Designing a nanobody against a response regulator receiver protein

The target is a response regulator receiver protein from Desulfobacterales, possibly a single domain of it: MQTIIVADDDTNLRTMLRQILEIENYHVIEADNGQKVIDYVNEHPVDLVITDLIMPKKEGIETINELSKLFPDLPIFAMSGACMTDSKLYLEIAKKLGVVQTFLKPFDINEMLNAVKSVL

The starting nanobody, numbered sequentially like the target, is: QVQLQESGGGLVQPGGSLRLSCAASGDISRINLMGWYRQSPGKQRELVATISDNGYTYHVYSVKGRFTISRENAKNAWYLQMNSLKPEDTGVYYCHAYLEGGEQSWGQGTQVTVSS

Backbone model:
């Protein structure tokens, strides 16, 4: 069973994404900040990280940068729900750090599910 | 276990409306997430809308503004109001329950056909 971390401080979206991914038979770990993502990946095997770019304590960009250095083979998806200008800038930065796919909120969950299946 | 039964499908013209109903029985207090899925001929089943046990709703972009998922707690029933129907909405619509503990339940499906 493959393990996915879903990191987002929006509790409703994060919980819904977990439940939908569990329907697809993934093991899902929820995180509400980037430090929890880093802590978990350092102690447990993880197959995919799906992270929002704007989170309290440790921003998603910082998390992606650290994961890319420590775990270069770990696929990462990035989400952003900031205003259009900030969202596009943040997603471009995430692409340069090596994320596999980016999602501008609001996005189609079916598109994310297809992307998950393609990398796992 | 939870048992689900859909109703309300049918044939409509483009621009028409249908209301799908999903009646649940059994261990319904264990339901964490209810959803409507659809399957068009030759395609994989896809999510249409969900509603959580706390009332949070999500609709995919292709139906947002046209479809509305809702719950009527007194009847243990969930609905999908479908307005401004398009030929692309044609398919078999399934009610789905995700239960506490990871168990899932699916309805048998109801056919929706949008054509002139």
């Amino acid at each position: 069973m493959q393990t996915i971390i879903v990191a987002d401080d929006d509790t409703n979206l994060r919980t819904m994404l977990r439940q939908i991914l569990e329907i697809e038979n993934y093991h899902v770990i929820e995180a509400d900040n980037g430090q929890k993502v880093i802590d978990y990946v350092n102690e447990h095997p993880v197959d995919l990280v799906i992270t929002d770019l704007i989170m309290p304590k440790k921003e998603g960009i910082e998390t992606i940068n650290e994961l890319s250095k420590l775990f270069p083979d770990l696929p990462i998806f990035a989400m952003s729900g900031a205003c259009m200008t900030d969202s596009k800038l943040y997603l471009e930065i995430a692409k340069k750090l090596g994320v596999v796919q980016t999602f501008l909120k609001p996005f189609d969950i079916n598109e994310m599910l297809n992307a998950v299946k393609s990398v796992l | 276990q939870v048992q689900l039964q859909e109703s309300g499908g049918g044939l409509v013209q483009p621009g028409g409306s249908l209301r799908l109903s999903c009646a649940a029985s059994g261990d319904i207090s264990r339901i964490n997430l209810m959803g409507w899925y659809r399957q068009s001929p030759g395609k994989q089943r896809e999510l249409v809308a969900t509603i959580s046990d706390n009332g949070y709703t999500y609709h995919v972009y292709s139906v947002k503004g046209r479809f509305t998922i809702s719950r009527e707690n007194a009847k243990n029933a969930w609905y999908l109001q479908m307005n401004s129907l398009k030929p692309e909405d044609t398919g078999v619509y399934y009610c789905h329950a995700y239960l506490e503990g990871g168990e899932q339940s699916w309805g048998q499906g109801t056919q929706v056909t949008v054509s002139s």

All structures and binding effects here are inferred by computation, not observed.

In trial 1, if the binder takes on Tyr56Asn/Tyr58Phe/Tyr98Trp, its engagement with the target will likely be severely impaired. Originally, Tyr56 in CDR2 rests on the target's Asn12 and Met16, Tyr58 covers its Met16 and Ile109 and hydrogen-bonds to its backbone at Phe107 and Ile109, and Tyr98 in CDR3 hydrogen-bonds to its Glu22. The variant has no reliable pose, so the starting design remains the running best.

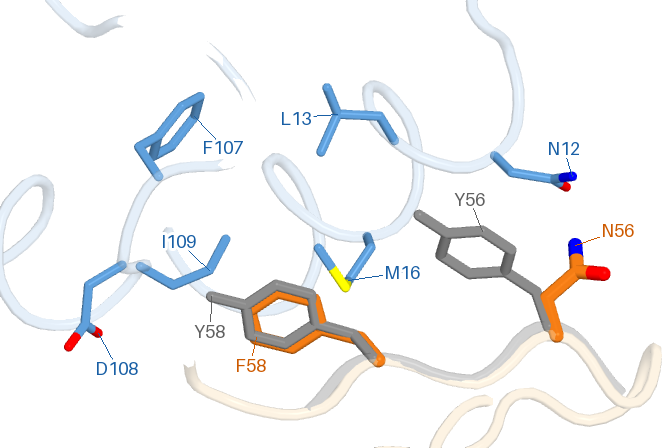
Tyr58Phe and Tyr56Asn overlaid on the earlier pose near target Asn12, Met16 and Ile109, with old side chains gray, new ones orange and target residues blue. Dashes in these pictures mark polar contacts in a single prediction; the text follows the consensus of the predictions, so the two can differ.

The thing to know about trial 2, Tyr56Gly/Tyr58Asn, is that it is predicted to weaken the interaction greatly. No convincing complex emerges. Both rings over the target's Met16 are gone, and glycine and asparagine presumably offer too little nonpolar surface to replace them.

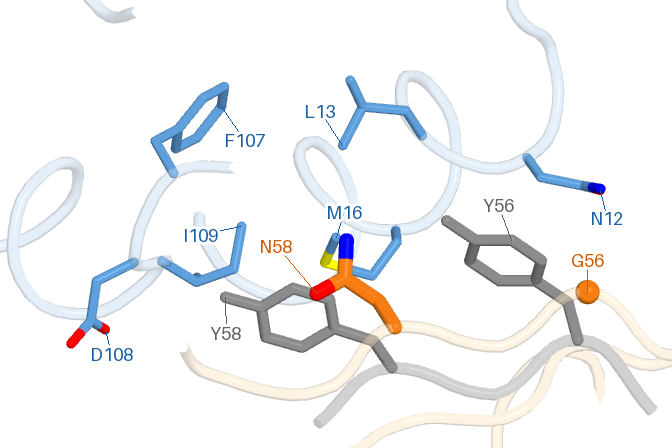
Tyr58Asn and Tyr56Gly beside target Asn12, Met16 and Ile109.

Trial 3, Leu33Ile/Gln104Tyr, probably gives a much worse binder. Leu33 in CDR1 touches the target's Gln19, and Gln104 in CDR3 its Ile23. The mutations shift a branch point and add a ring, but with no dependable pose, the contacts cannot explain the loss.

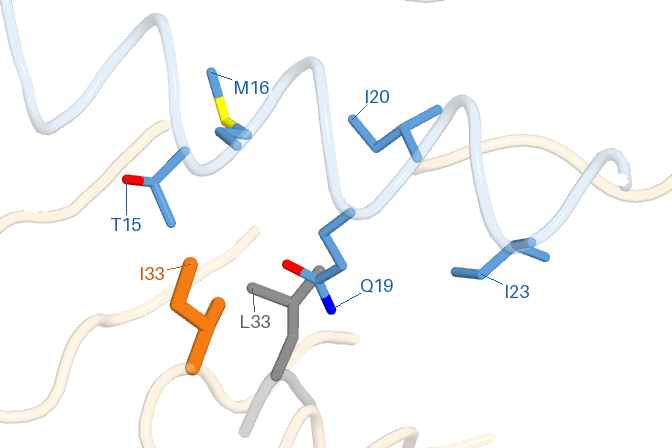
Leu33Ile beside target Met16, Gln19 and Ile23.

With Tyr58Ala/Tyr98Phe in trial 4, engagement will likely fall sharply, and the binder cannot be placed with confidence. Alanine gives up most of the side chain covering the target's Met16 and Ile109, while phenylalanine lacks the hydroxyl for bonding to its Glu22. Either loss could matter.

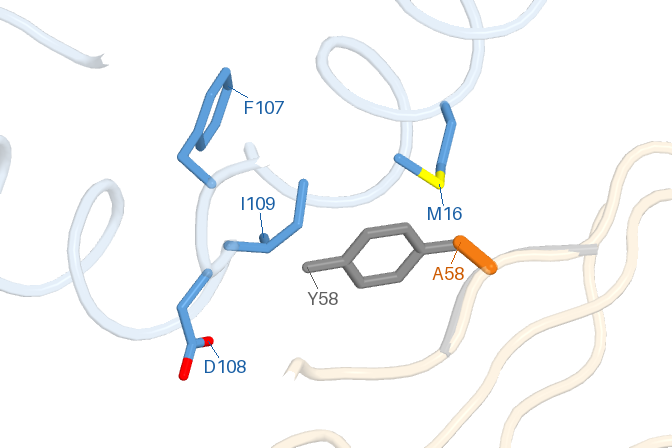
Tyr58Ala overlaid on the earlier pose near target Met16 and Ile109.

Trial 5, Asn54Ser/Tyr56Leu, is predicted to weaken the interaction greatly, leaving the pose uncertain. Asn54 in CDR2 only grazes the target's Asn12, so suspicion falls on Tyr56, with its fuller contact against the target's Asn12 and Met16. Neither mutation is tested alone, however.

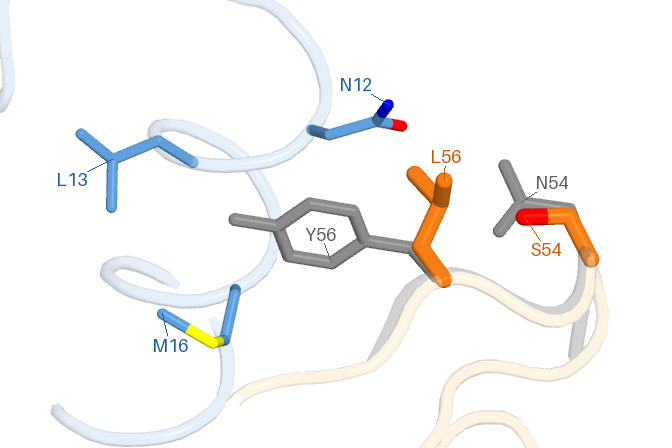
Tyr56Leu and Asn54Ser overlaid on the earlier pose near target Asn12, Leu13 and Met16.

Trial 6, Ser52Asn/Tyr58Leu/Tyr98Leu, probably yields a better binder. In CDR2, Asn52 reaches the target's Met16, where serine made no lasting contact. Leu58 keeps the packing on the target's Met16 and Ile109 without tyrosine's hydrogen bonds, and Leu98 stays on its Gln19 while trading Glu22 for Ile23. The binder's Thr50, Tyr56 and Tyr61 also gain contacts with the target's Met16, Leu13 and Asp108, respectively. Better nonpolar fit may outweigh the lost bonds. All three mutations enter the running best.

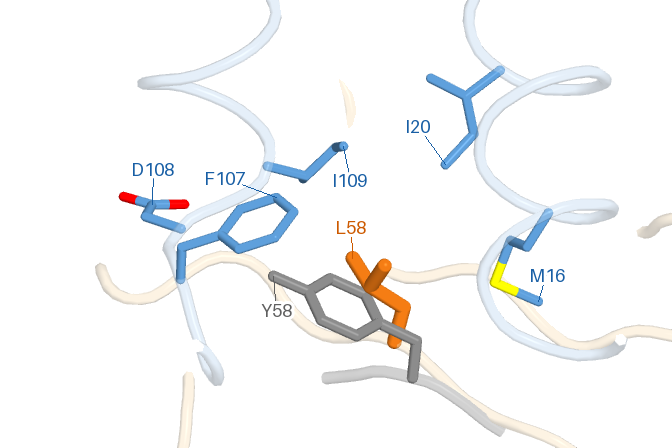
Tyr58Leu beside target Met16, Ile20 and Ile109.

If the binder takes on Leu33Phe/Tyr56Phe in trial 7, its engagement will likely be impaired. Phe33 spreads from the target's Gln19 onto its Met16, Ile20 and Ile23. However, Phe56 loses the target's Leu13, and the binder's Thr50 and Leu98 slip off the target's Met16 and Ile23. The broader contact at one position may come at its neighbours' expense.

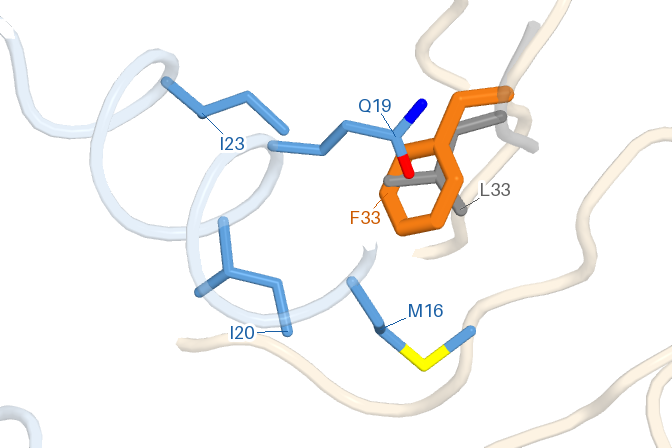
Leu33Phe beside target Met16, Gln19, Ile20 and Ile23.

The thing to know about trial 8, Asn54Lys/Leu98Asn, is that it should weaken the modelled interaction greatly. No trustworthy pose remains. Asparagine is a polar substitute for a leucine lying on the target's Gln19 and Ile23, a plausible cost, though the new charge near the target's Asn12 could also contribute.

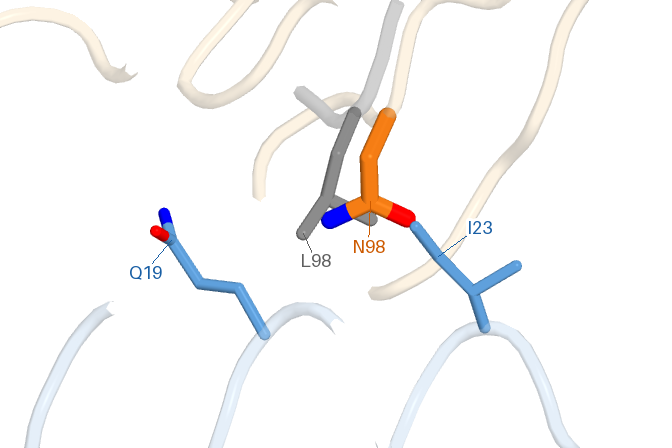
Leu98Asn beside target Gln19 and Ile23.

Trial 9, Leu33Phe/Thr50Gly, is probably a neutral change. Phe33 again spans the target's helix from Met16 to Ile23, while Gly50 in CDR2 gives up most of threonine's contact with that Met16. The binder's Asn32 backbone bonds to the target's Gln19, and its Gln104 to the target's Glu22 backbone, but its Tyr56 loses the target's Leu13. Gains and losses appear to cancel, and the trial 6 design stays.

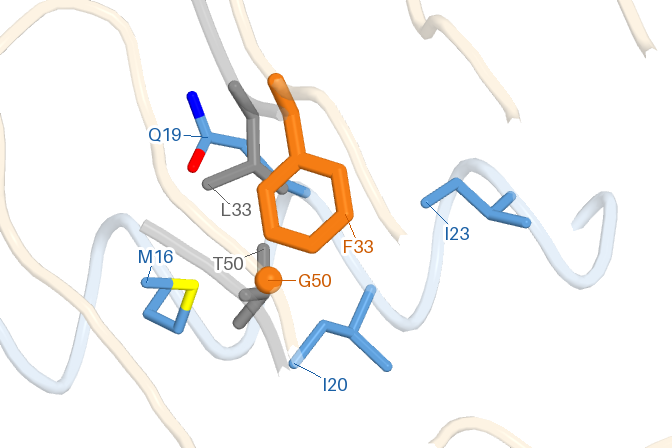
Leu33Phe and Thr50Gly beside target Met16, Gln19, Ile20 and Ile23.

With Leu58Tyr/Gln104Ser in trial 10, engagement will likely be badly impaired, and no clear pose is found. Tyrosine was accommodated over the target's Met16 and Ile109 in the starting design, so it is not inherently incompatible. It may suit its new neighbours less well, or serine may be too short to reach the target's Ile23.

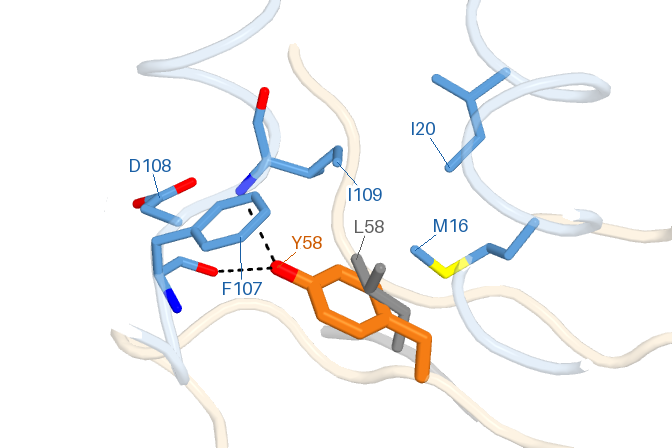
Leu58Tyr beside target Met16, Phe107 and Ile109.

Trial 11, Tyr56Trp/Gln104Ile, is expected to weaken the interaction. Trp56 retains the target's Asn12, Leu13 and Met16, and Ile104 retains its Ile23. The binder's Leu33 even gains the target's Met16, and its framework Tyr37 reaches the target's Ile23 and Glu24. These contacts do not explain the decline: touching more residues need not mean fitting better.

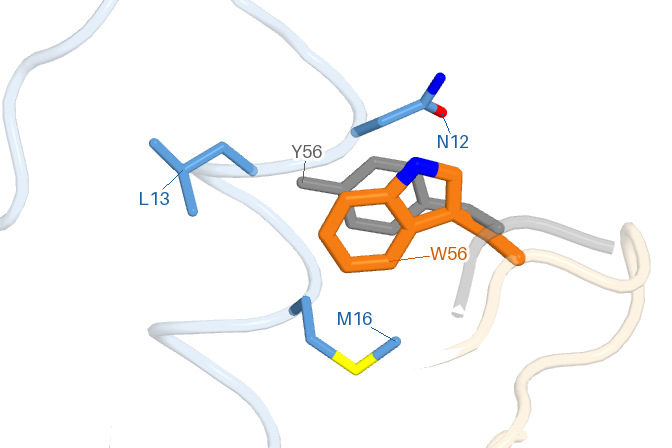
Tyr56Trp beside target Asn12, Leu13 and Met16.

Trial 12, Tyr56Trp/Leu58Phe, probably makes a far worse binder, with no credible pose. Both positions border the target's Met16, and enlarging them together may crowd it. Trp56 still allowed a pose in trial 11, which points toward Phe58 or the combination.

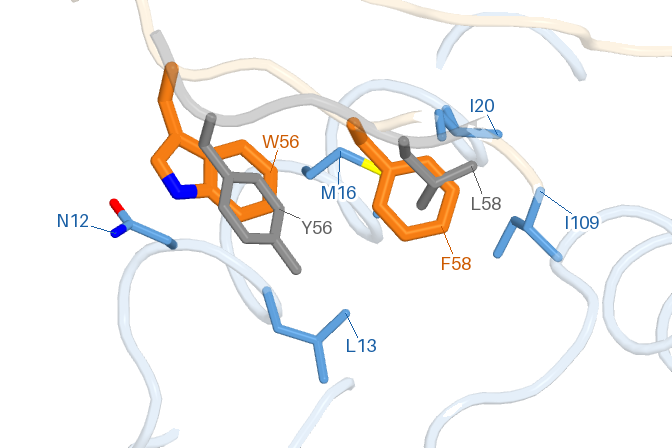
Tyr56Trp and Leu58Phe beside target Leu13, Met16 and Ile109.

If the binder takes on Leu58Ile/Gln104Tyr in trial 13, its engagement will likely be reduced. Ile58 still meets the target's Met16 and Ile109, but Tyr104 and the binder's Leu98 both lose its Ile23, and the binder's Tyr56 loses its Leu13. New contacts, including hydrogen bonds to the target's Gln19 and Asn12, apparently fail to make up for the exposed nonpolar surface.

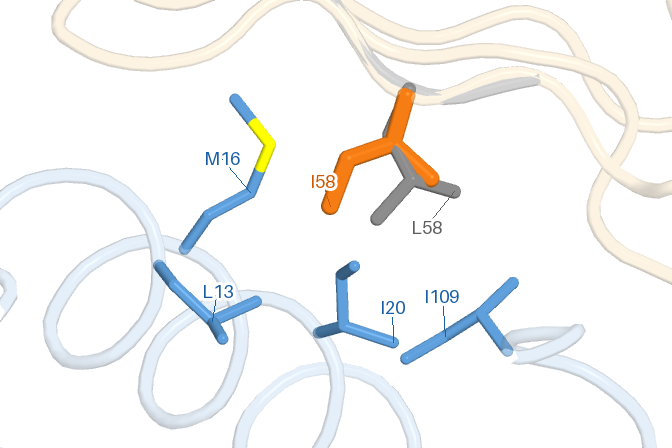
Leu58Ile beside target Met16, Ile20 and Ile109.

The thing to know about trial 14, Thr50Gly/His96Pro, is that it is predicted to strengthen the interaction greatly. Gly50 only brushes the target's Met16, and Pro96 in CDR3 takes over histidine's contact with its Ile23. The binder's Leu33 gains the target's Met16 and Ile20, and its Asn32 backbone bonds to the target's Gln19. Smaller side chains may let the helix settle closer, with nonpolar proline suiting isoleucine. Gly50 was part of a neutral pair in trial 9, which hints at proline's importance without isolating it. Both mutations join the running best.

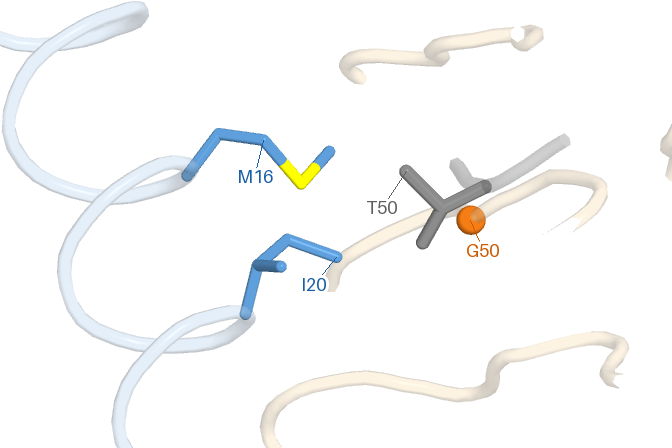
Thr50Gly beside target Met16 and Ile20.

Trial 15, Asn32Gln/Leu33Trp, probably gives a better binder. In CDR1, the longer Gln32 keeps the backbone bond to the target's Gln19 and adds side-chain hydrogen bonds to its Arg18 and Gln19. Trp33 covers the target's Met16, Gln19, Ile20 and Ile23, as leucine now did, but with a broader surface that may fit this setting more fully. The binder's framework Trp106 gains the target's Ile23, while its Asn52 leaves the target's Met16. The pair is carried forward.

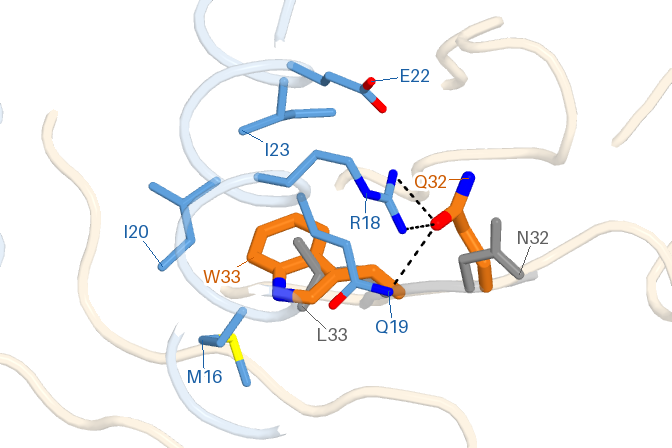
Leu33Trp and Asn32Gln beside target Arg18, Gln19, Ile20 and Ile23.

With Gln32Tyr/Tyr56Leu/Gln104Trp in trial 16, engagement will likely drop steeply, and the pose becomes unreliable. Tyr32 replaces an amide bonded to the target's Arg18 and Gln19, and Leu56 removes the ring over its Leu13. By now the binder's Gln104 hydrogen-bonds to the target's Asn25 and its Glu22 and Ile23 backbone, a network that tryptophan probably cannot reproduce.

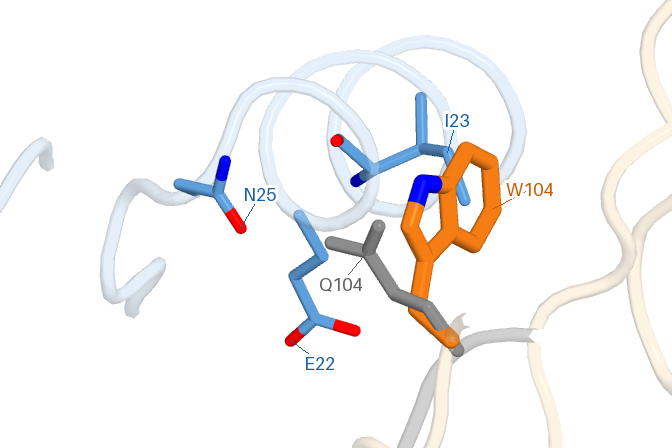
Gln104Trp overlaid on the earlier pose near target Glu22, Ile23 and Asn25.

Trial 17, Gln32Asn/Tyr56Val, is predicted to leave the interaction about where it was. Asn32 keeps only the backbone bond to the target's Gln19, and Val56 holds its Asn12 and Met16 but not Leu13. So neither Gln32's extra bonds nor a ring at position 56 seems essential here, although the contacts do not explain why valine is tolerated when the leucine variants were not. The trial 15 design stays.

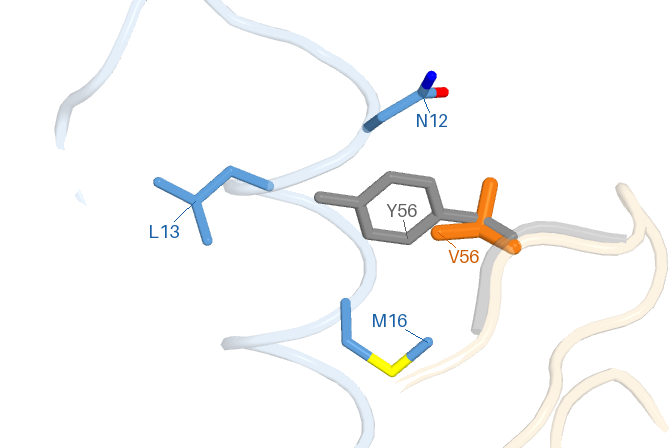
Tyr56Val beside target Asn12, Leu13 and Met16.

Trial 18, Leu98Arg/Gln104Leu, probably produces a much worse binder. Arg98 forms a salt bridge with the target's Glu22, but loses leucine's packing on its Gln19 and Ile23 and approaches its positively charged Arg18. Leu104 touches the target's Ile23 but cannot make glutamine's hydrogen bonds. The binder's Gln32 and Tyr37 also lose their side-chain bonds, though its Asn54 gains one to the target's Asn12. Repulsion and lost bonds plausibly outweigh the salt bridge.

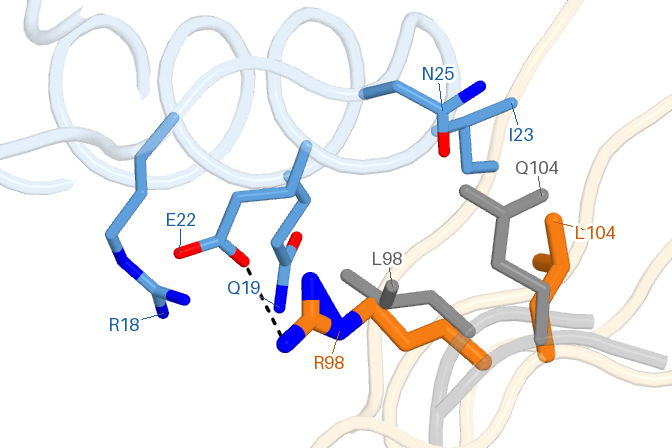
Leu98Arg and Gln104Leu beside target Arg18, Glu22, Ile23 and Asn25.

The overall best is the trial 15 design, predicted to bind far better than the start. It carries Asn32Gln/Leu33Trp/Thr50Gly/Ser52Asn/Tyr58Leu/His96Pro/Tyr98Leu: QVQLQESGGGLVQPGGSLRLSCAASGDISRIQWMGWYRQSPGKQRELVAGINDNGYTLHVYSVKGRFTISRENAKNAWYLQMNSLKPEDTGVYYCPALLEGGEQSWGQGTQVTVSS

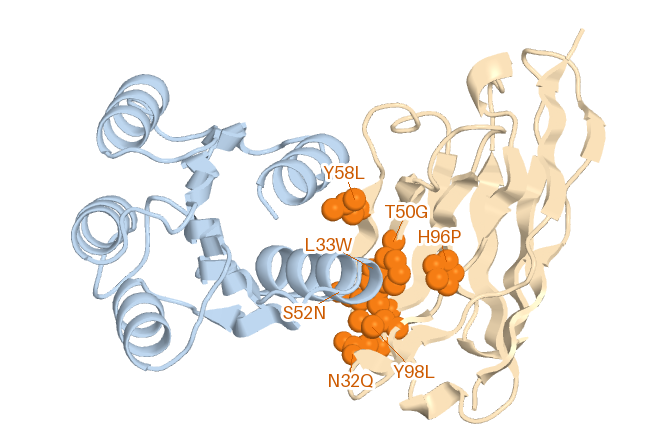
The final complex, with the target pale blue, the binder pale orange and side chains that differ from the start as orange spheres.

The predictions favor nonpolar coverage of the target's helical Met16, Ile20, Ile23 and Ile109. The binder supplies this with a broad Trp33, leucines at 47, 58 and 98, and compact Pro96, while Gly50 may leave room for close approach. Position 56 covers the target's Asn12 and Met16, best supported as tyrosine, although valine passes in one setting.

Around this core, they favor neutral hydrogen-bonding groups on the binder: Gln32 for the target's Arg18 and Gln19, Asn52 for its Gln19, Tyr37 for its Glu24, Gln104 for its Asn25 and nearby backbone, and framework Tyr61 for its Pro106 to Asp108 loop.

They disfavor variants that strip side-chain bulk from binder position 58, enlarge 56 and 58 together, put asparagine or arginine at 98, or replace Gln104. Since every trial combines mutations, these preferences are inferences about groups of changes, and each may depend on its neighbours.